Interviewer: The target is Pollen allergen from Prochlorococcus: MKIFSNLFYFYLSFLLFILNFASYSYAIGNVEWVLLKENDDGKEWLDKGSIKPLPNGEISVLTKFFKNPTNSDDDGELSLYVMRINCNEKKFKDTSINGIPQFNSKWQTSNNDELIDVVIENSCSEFINNG

The starting minibinder is: MEPLKNFSPEQKEFIKKFLEKIKENLGGVITIKDIKKMDLTDKQKEGLVALLAKFFKEEGLPDLAEYAKKFDPKEYGDRLLINLKRFYEEEEEQ

The predicted pose of the binder on its target:
């Protein structure tokens, strides 16, 4: 009886340890697309559930942009981005566009692009409030 | 934000490796002809995006793998196919 009780508690403790370990992963949340802004260039969405904190005040986020048609032969174009944002410096870089990694992307400011500005503002605001 | 216009050497190498993975893992389901015509079913797009996510992990890009699993496979698959088709078009011009 005593030997079985010790083995049972060891097994249970090991099982509880494994369960706790599984709870600590950084998982991105459920999809929550929010239209941030629309202007002459197009429409910009942010997936609020995609915001992933990174070291040094950085985050990673999922966005999509629909580029408006420029003429009658153009149906517009949807593009899906993974963006890395430095919330302290208000800089960003694209890490993936439509499934292709951006191996040599560089940190840049929005350069007064209104749609990039709202992505930075809203994603960094969500990070601070929920972080 | 501007769409990708030309592939860098690193991107071409990535795409070449991914196309080989498609042949190895999906060659009975998806052909090169299907990719060039952008003629995939929704189920085939799911398989393609799932393979891309696995490939991202193998290439040391686990964050991109995580995001590939979140995208709607129809939207992501369509955007990915445009890039794969453009890769073949660039190769044929050279």
């Amino acid at each position: 009886m005593k030997i079985f009780s010790n083995l049972f508690y060891f097994y249970l403790s090991f099982l509880l340890f494994i369960l706790n370990f599984a709870s600590y992963s950084y998982a991105i949340g459920n999809v929550e697309w929010v239209l941030l802004k629309e202007n002459d260039d197009g429409k910009e969405w942010l997936d609020k559930g995609s915001i992933k904190p990174l070291p040094n005040g950085e985050i990673s986020v999922l966005t999509k942009f629909f580029k408006n048609p420029t003429n009658s032969d153009d149906d517009g174009e949807l593009s899906l981005y993974v963006m890395r944002i430095n919330c302290n410096e208000k800089k960003f870089k694209d890490t993936s566009i439509n499934g292709i990694p951006q191996f040599n992307s560089k940190w840049q400011t929005s350069n007064n692009d209104e749609l990039i500005d709202v992505v930075i503002e809203n994603s960094c605001s969500e990070f601070i409030n929920n972080g | 934000m501007e769409p990708l216009k030309n592939f860098s050497p690193e991107q071409k190498e990535f795409i070449k490796k991914f196309l080989e993975k498609i042949k190895e893992n999906l060659g009975g389901v998806i052909t090169i002809k299907d990719i060039k015509k952008m003629d995939l079913t929704d189920k085939q797009k799911e398989g393609l995006v799932a393979l891309l996510a696995k490939f991202f992990k193998e290439e040391g890009l686990p964050d991109l793998a995580e995001y590939a699993k979140k995208f709607d496979p129809k939207e992501y698959g369509d955007r990915l196919l445009i890039n794969l088709k453009r890769f073949y078009e660039e190769e044929e011009e050279q």

Designer: All structures and binding outcomes here are computed predictions, not measurements.

Interviewer: What does E10R/L52A/L80K do?

Designer: Predicted binding is much weaker, so the start stays. In the start, binder Glu10 rests against target Phe103, while binder Leu52 and Leu80 graze the target loop around Gly99. The edited binder cannot be placed reliably, so no single edit can be blamed.

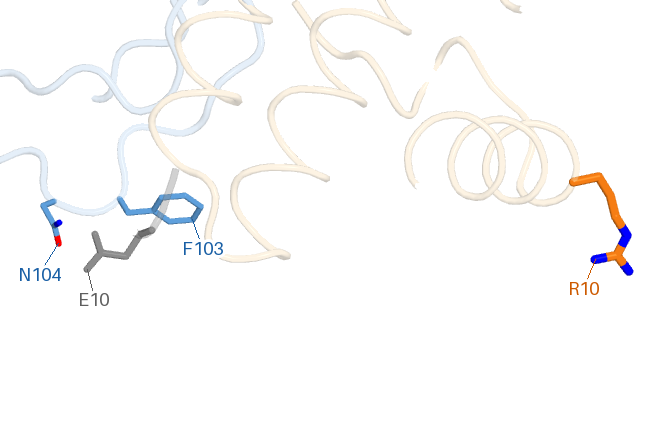
E10R overlaid on the earlier pose, with the old side chain gray, the new one orange, and target Phe103 and Asn104 blue. Only one of the repeated predictions is pictured each time, with dashes for its possible hydrogen bonds; the text counts only contacts that most of the models share.

Interviewer: And K70T, in helix 4?

Designer: Predicted binding is essentially unchanged, and the edit is not kept. Lysine touches target Ile28 and Ser50 and hydrogen-bonds to the Gly29 backbone, whereas threonine only brushes target Val31. Those lysine contacts appear dispensable.

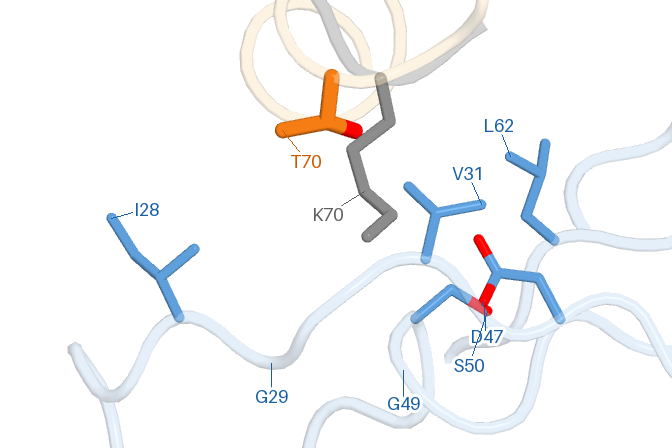
K70T with target Ile28, Gly29, Val31 and Ser50.

Interviewer: What about F56Y, in helix 3?

Designer: It is predicted to strengthen binding, giving the best design so far. The ring still lies against target Pro101, and the added hydroxyl hydrogen-bonds to the target's Gly99 backbone. That plausibly secures the loop, although binder Lys70 loses its bond to target Gly29.

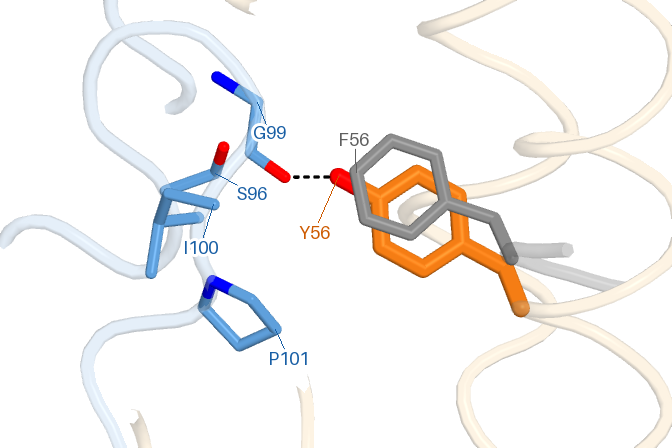
F56Y with target Gly99 and Pro101.

Interviewer: From there, how does I15E/Y56F/E66D fare?

Designer: Predicted binding is greatly reduced, so the edits are dropped. Binder Glu15 puts a charge against hydrophobic target Ile100, a likely poor substitute for isoleucine. Binder Phe56 gives up the bond to target Gly99, while binder Asp66 preserves the salt bridge to target Lys52. Their individual effects cannot be separated.

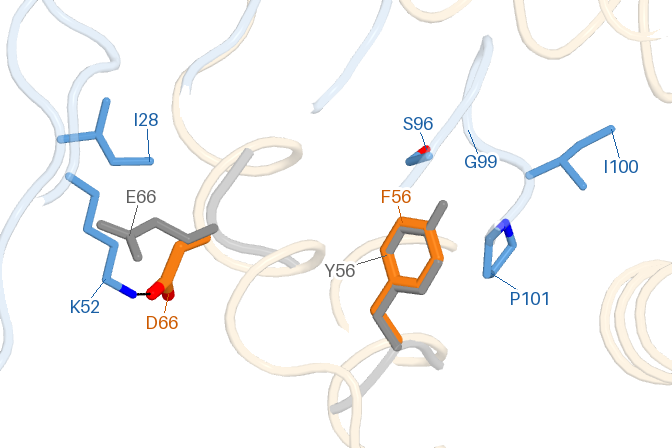
Y56F/E66D with target Lys52, Gly99 and Pro101.

Interviewer: What happens with Y67W, in helix 4?

Designer: It is predicted to destabilize the complex severely, and tyrosine stays. Both rings contact target Ser50, Ser60, Leu62 and Val82 and hydrogen-bond to Ser60, but tryptophan loses the bonds to the Ser50 and Ser60 backbones. Its bulkier ring may fit this partly polar patch poorly.

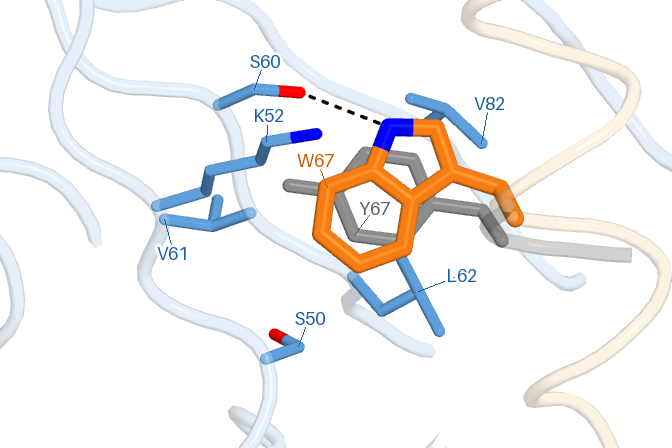
Y67W with target Ser50, Ser60, Leu62 and Val82.

Interviewer: And E10R/D63E/R79K?

Designer: This design is set aside, with far weaker predicted binding. Before, binder Glu10 touches target Phe103, binder Asp63 pairs with target Lys52, and binder Arg79 bonds to the target's Leu78 backbone. None of their replacements holds a lasting contact. The binder also shifts, and its Gln11 lets go of the target loop, even though two of the edits conserve charge.

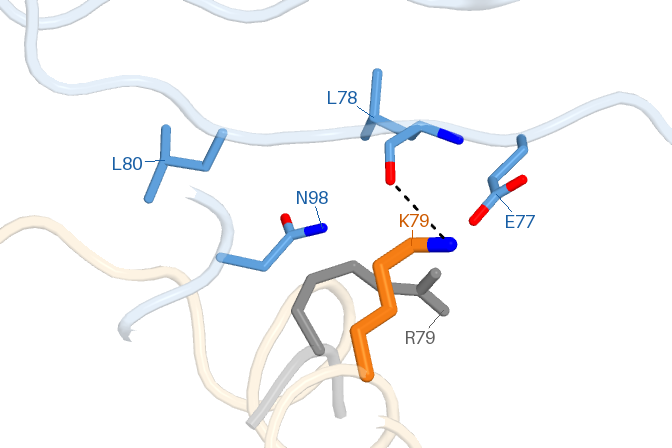
R79K with target Leu78, Leu80 and Asn98.

Interviewer: What does F14R do in helix 1?

Designer: It is predicted to be very harmful, so phenylalanine remains. That ring covers target Pro101 and Phe103, and with arginine no dependable arrangement of the complex emerges. A flexible, charged side chain probably cannot replace this ring-on-ring packing.

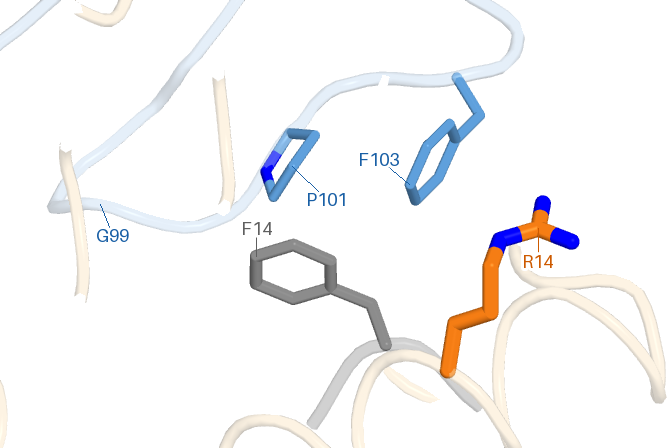
F14R overlaid on the earlier pose, with target Pro101 and Phe103.

Interviewer: How about Q11R/F71R/L80I?

Designer: Predicted binding falls sharply, and nothing is kept. Binder Gln11 lies against target Ile100 and Phe103 and bonds to the Pro101 backbone, whereas arginine only skims that loop. Binder position 71 loses its contact with target Leu62, binder position 80 stays marginal, and the binder moves. Adding charge at two hydrophobic patches is a plausible cause.

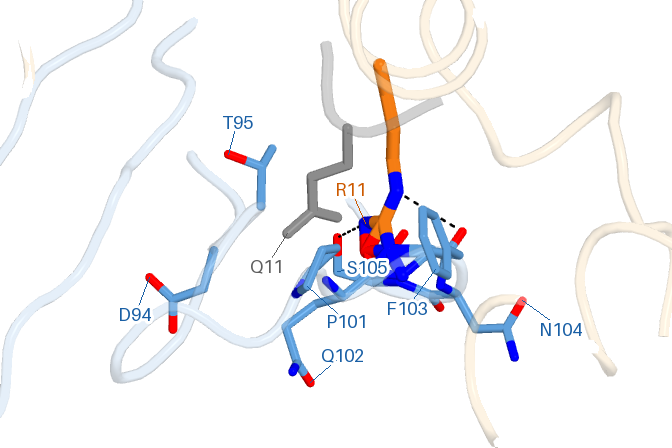
Q11R with target Pro101, Gln102 and Phe103, the old binder overlaid on the new pose.

Interviewer: And N83Q, in helix 5?

Designer: Predicted binding is improved, and the edit joins F56Y in the best design so far. Asparagine bonds to the target's Asn98 backbone and touches Ile100, while glutamine packs against both residues. Its extra methylene may offer a better reach. The backbone of binder Met1 also gains a bond to target Asp113.

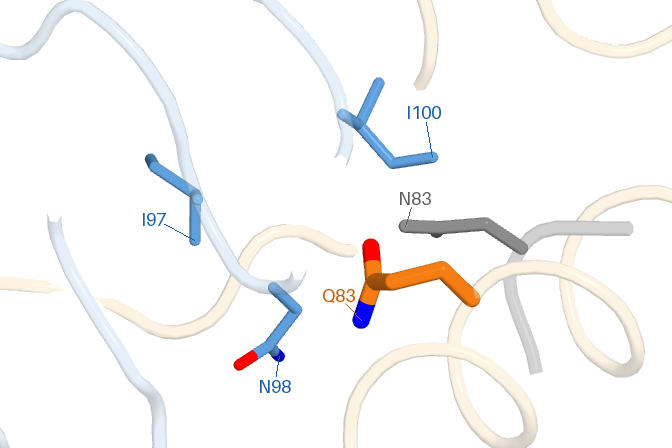
N83Q with target Asn98 and Ile100.

Interviewer: What about E10H, in helix 1?

Designer: It is predicted to be harmless, but brings no gain and is not kept. Histidine retains glutamate's packing against target Phe103 and loses its hydrogen bond to target Asn104, suggesting that neither this bond nor the negative charge is essential.

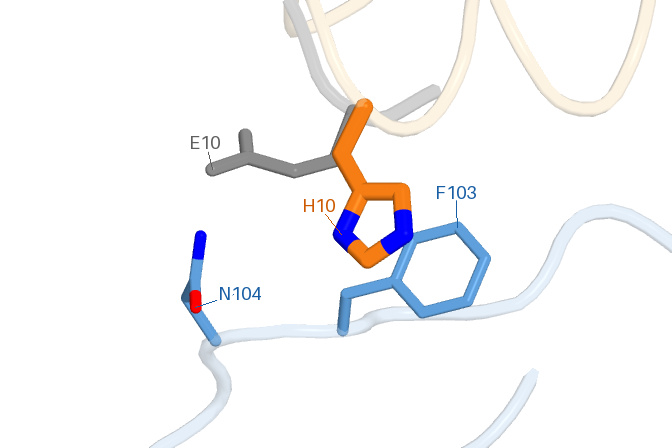
E10H with target Phe103 and Asn104.

Interviewer: How does M1P/Y56F/Y67E fare?

Designer: Predicted binding is stronger, so all three enter the best design so far. At the binder's tip, proline keeps methionine's contacts with target Phe65 and Ile116, sheds the others and adds Leu115. Binder Phe56 loses its hydrogen bond but still covers target Gly99 and Pro101. Binder Glu67 gives up tyrosine's hydrogen bonds and touches only target Val82.

Meanwhile, binder Leu64, Lys70 and Phe71 gain packing against target Thr95, Leu62 and Val82, respectively. This repacking or a stiffer terminus may outweigh the losses, but no edit can take the credit alone.

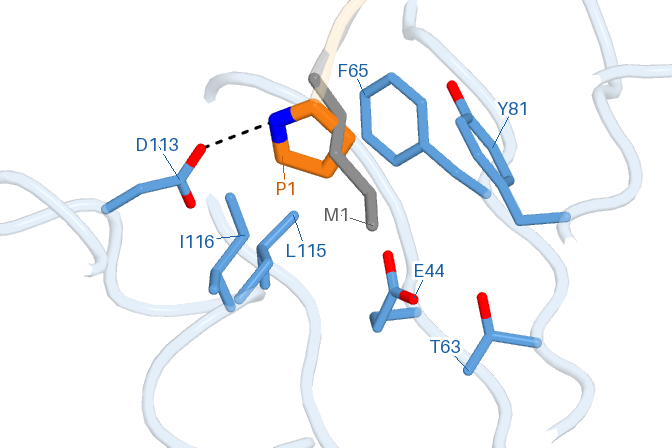
M1P with target Phe65, Leu115 and Ile116.

Interviewer: What happens with E75W, in helix 5?

Designer: It is predicted to weaken binding greatly, so glutamate stays. Glutamate forms a salt bridge with target Lys64 and touches Leu78 and Leu80. Tryptophan instead leans on target Trp33 and Lys64, which apparently cannot make up for the lost charge pair and packing.

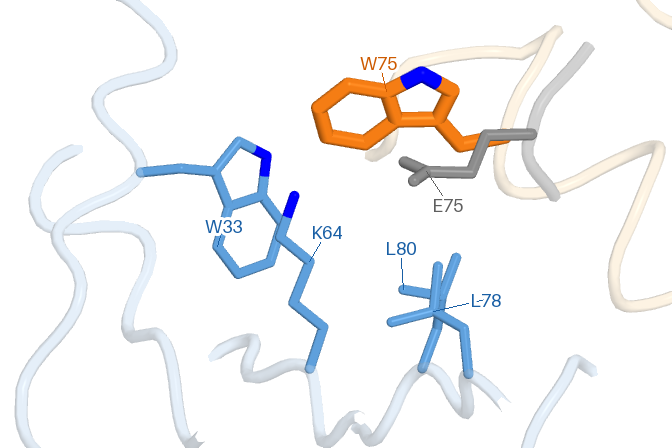
E75W with target Trp33, Lys64, Leu78 and Leu80.

Interviewer: And F71G/Y76F/R79F?

Designer: Predicted binding is much reduced, and the design is discarded. Glycine removes the binder ring spanning target Trp33, Leu62, Leu80 and Val82. The new phenylalanines in helix 5 still pack, but cannot make the bonds that binder Tyr76 and Arg79 form with the target backbone at Gly99 and Leu78. Any of these losses could contribute.

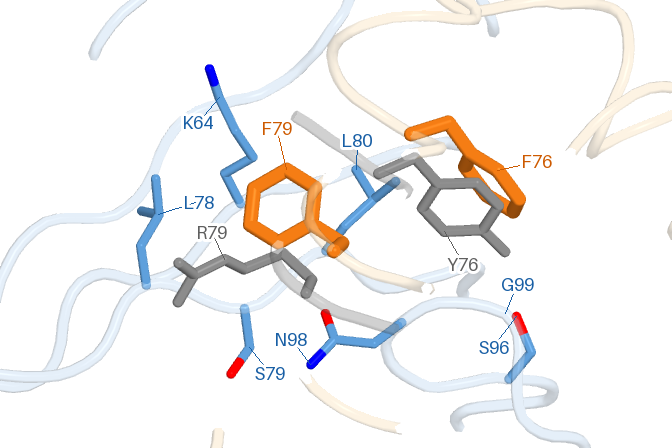
Y76F/R79F with target Leu78, Leu80, Asn98 and Gly99.

Interviewer: What does E67R do?

Designer: It leaves predicted binding about the same, so glutamate remains. Arginine keeps the contact with target Val82, reaches Lys52 and Leu62, and bonds to the Ser50 backbone, while binder Glu2 loses its salt bridge to target Lys67. This binder position seems to accept either charge.

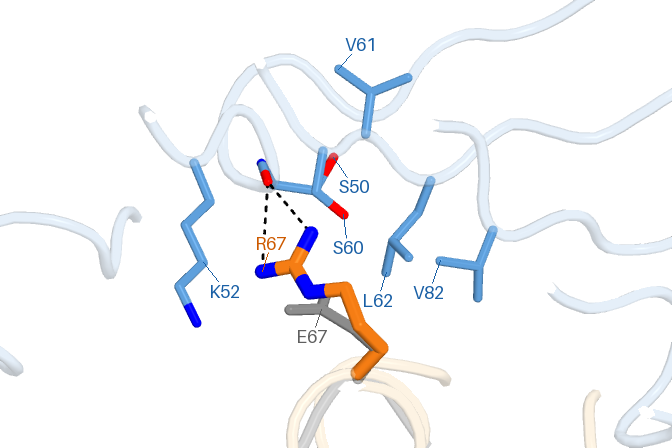
E67R with target Ser50, Lys52, Leu62 and Val82.

Interviewer: How about L61H/E67K/F71Q?

Designer: Together they are predicted to destabilize the complex badly, and are dropped. Binder His61 loses leucine's contact with target Pro101, and binder Gln71 retains only target Leu62 from the patch phenylalanine covers. Binder Lys67 adds hydrogen bonds to target Ser50 and Ser60, but the lost hydrophobic packing probably matters more.

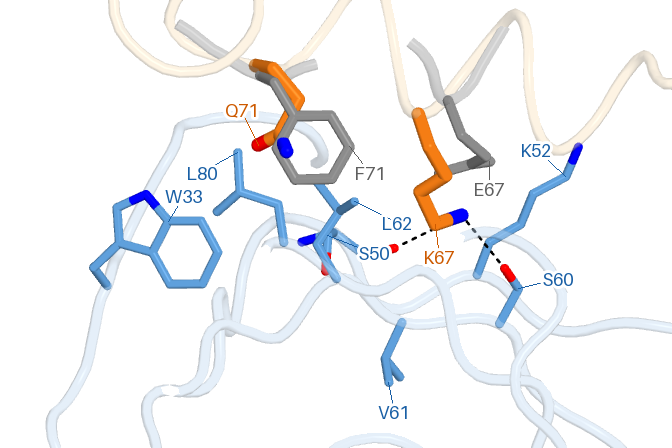
E67K/F71Q with target Trp33, Ser50, Ser60 and Leu62.

Interviewer: And I15V, in helix 1?

Designer: Predicted binding holds roughly level, and isoleucine stays. The shorter valine has only a glancing contact with target Ile100, but binder Phe7 now packs there and binder Glu67 pairs with target Lys52, perhaps compensating.

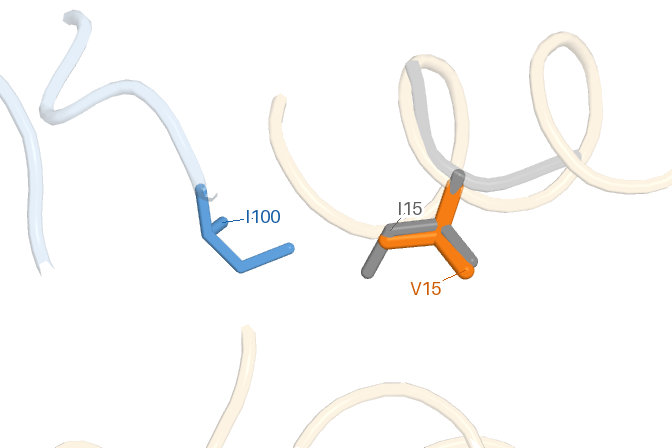
I15V with target Ile100.

Interviewer: What happens with P1N/P3H/E67T?

Designer: Predicted binding is weaker, so these are not kept. Binder Pro1 sits on target Phe65, Leu115 and Ile116, and binder Pro3 on target Lys67 and Glu77. Neither replacement stays in contact, and binder Glu2 and Leu4 lose interactions too. Binder Thr67 keeps target Val82 and adds Leu62. The prolines may help hold the terminal loop in place.

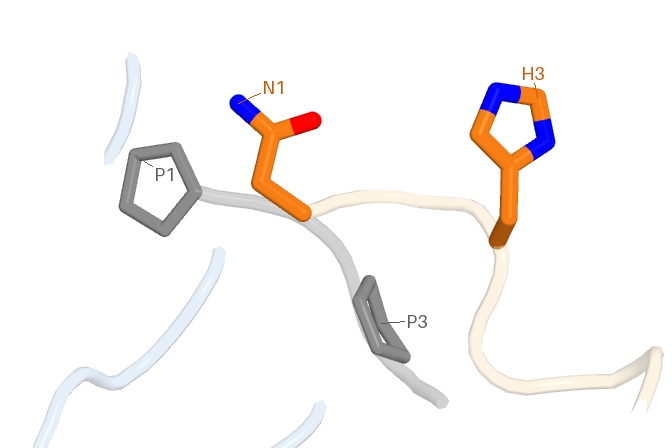
P1N/P3H, with the old binder overlaid on the new pose and no target residue near enough to show.

Interviewer: Which design is best overall?

Designer: The one carrying M1P/Y67E/N83Q, with position 56 back at phenylalanine. Its predicted binding is far stronger than the start's, and its interface is modelled with confidence.

Its sequence is: PEPLKNFSPEQKEFIKKFLEKIKENLGGVITIKDIKKMDLTDKQKEGLVALLAKFFKEEGLPDLAEEAKKFDPKEYGDRLLIQLKRFYEEEEEQ

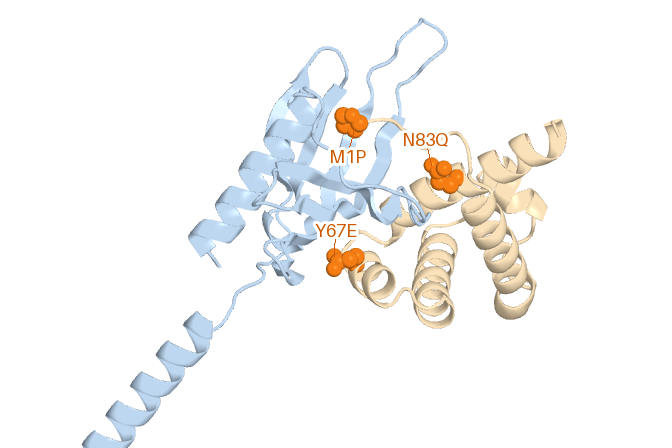
The whole final complex, with the target pale blue, the binder pale orange and the M1P/Y67E/N83Q side chains as orange spheres.

Interviewer: What does this target want from a binder?

Designer: The predictions favor hydrophobic cover for the target loop from Gly99 to Phe103, supplied by binder Leu4, Phe14, Ile15, Phe56, Leu61 and Leu64, with the clearest evidence for Phe14. Binder Gln11 and Gln83 add neutral side chains that both pack and hydrogen-bond, the latter with target Asn98 in the final model.

They also favor binder Glu75 opposite target Lys64. Combined edits suggest keeping an aromatic ring at binder position 71 over target Trp33 and Leu62, binder Tyr76 and Arg79 for bonds to the target backbone, and prolines at binder positions 1 and 3.

There is latitude in the binder for histidine at 10, valine at 15, tyrosine at 56, either charge at 67 and threonine at 70, each in the design where it appears. The predictions argue against arginine at 14, tryptophan at 67 or 75 and, less directly, polar or charged replacements at the hydrophobic positions 15, 61 and 71.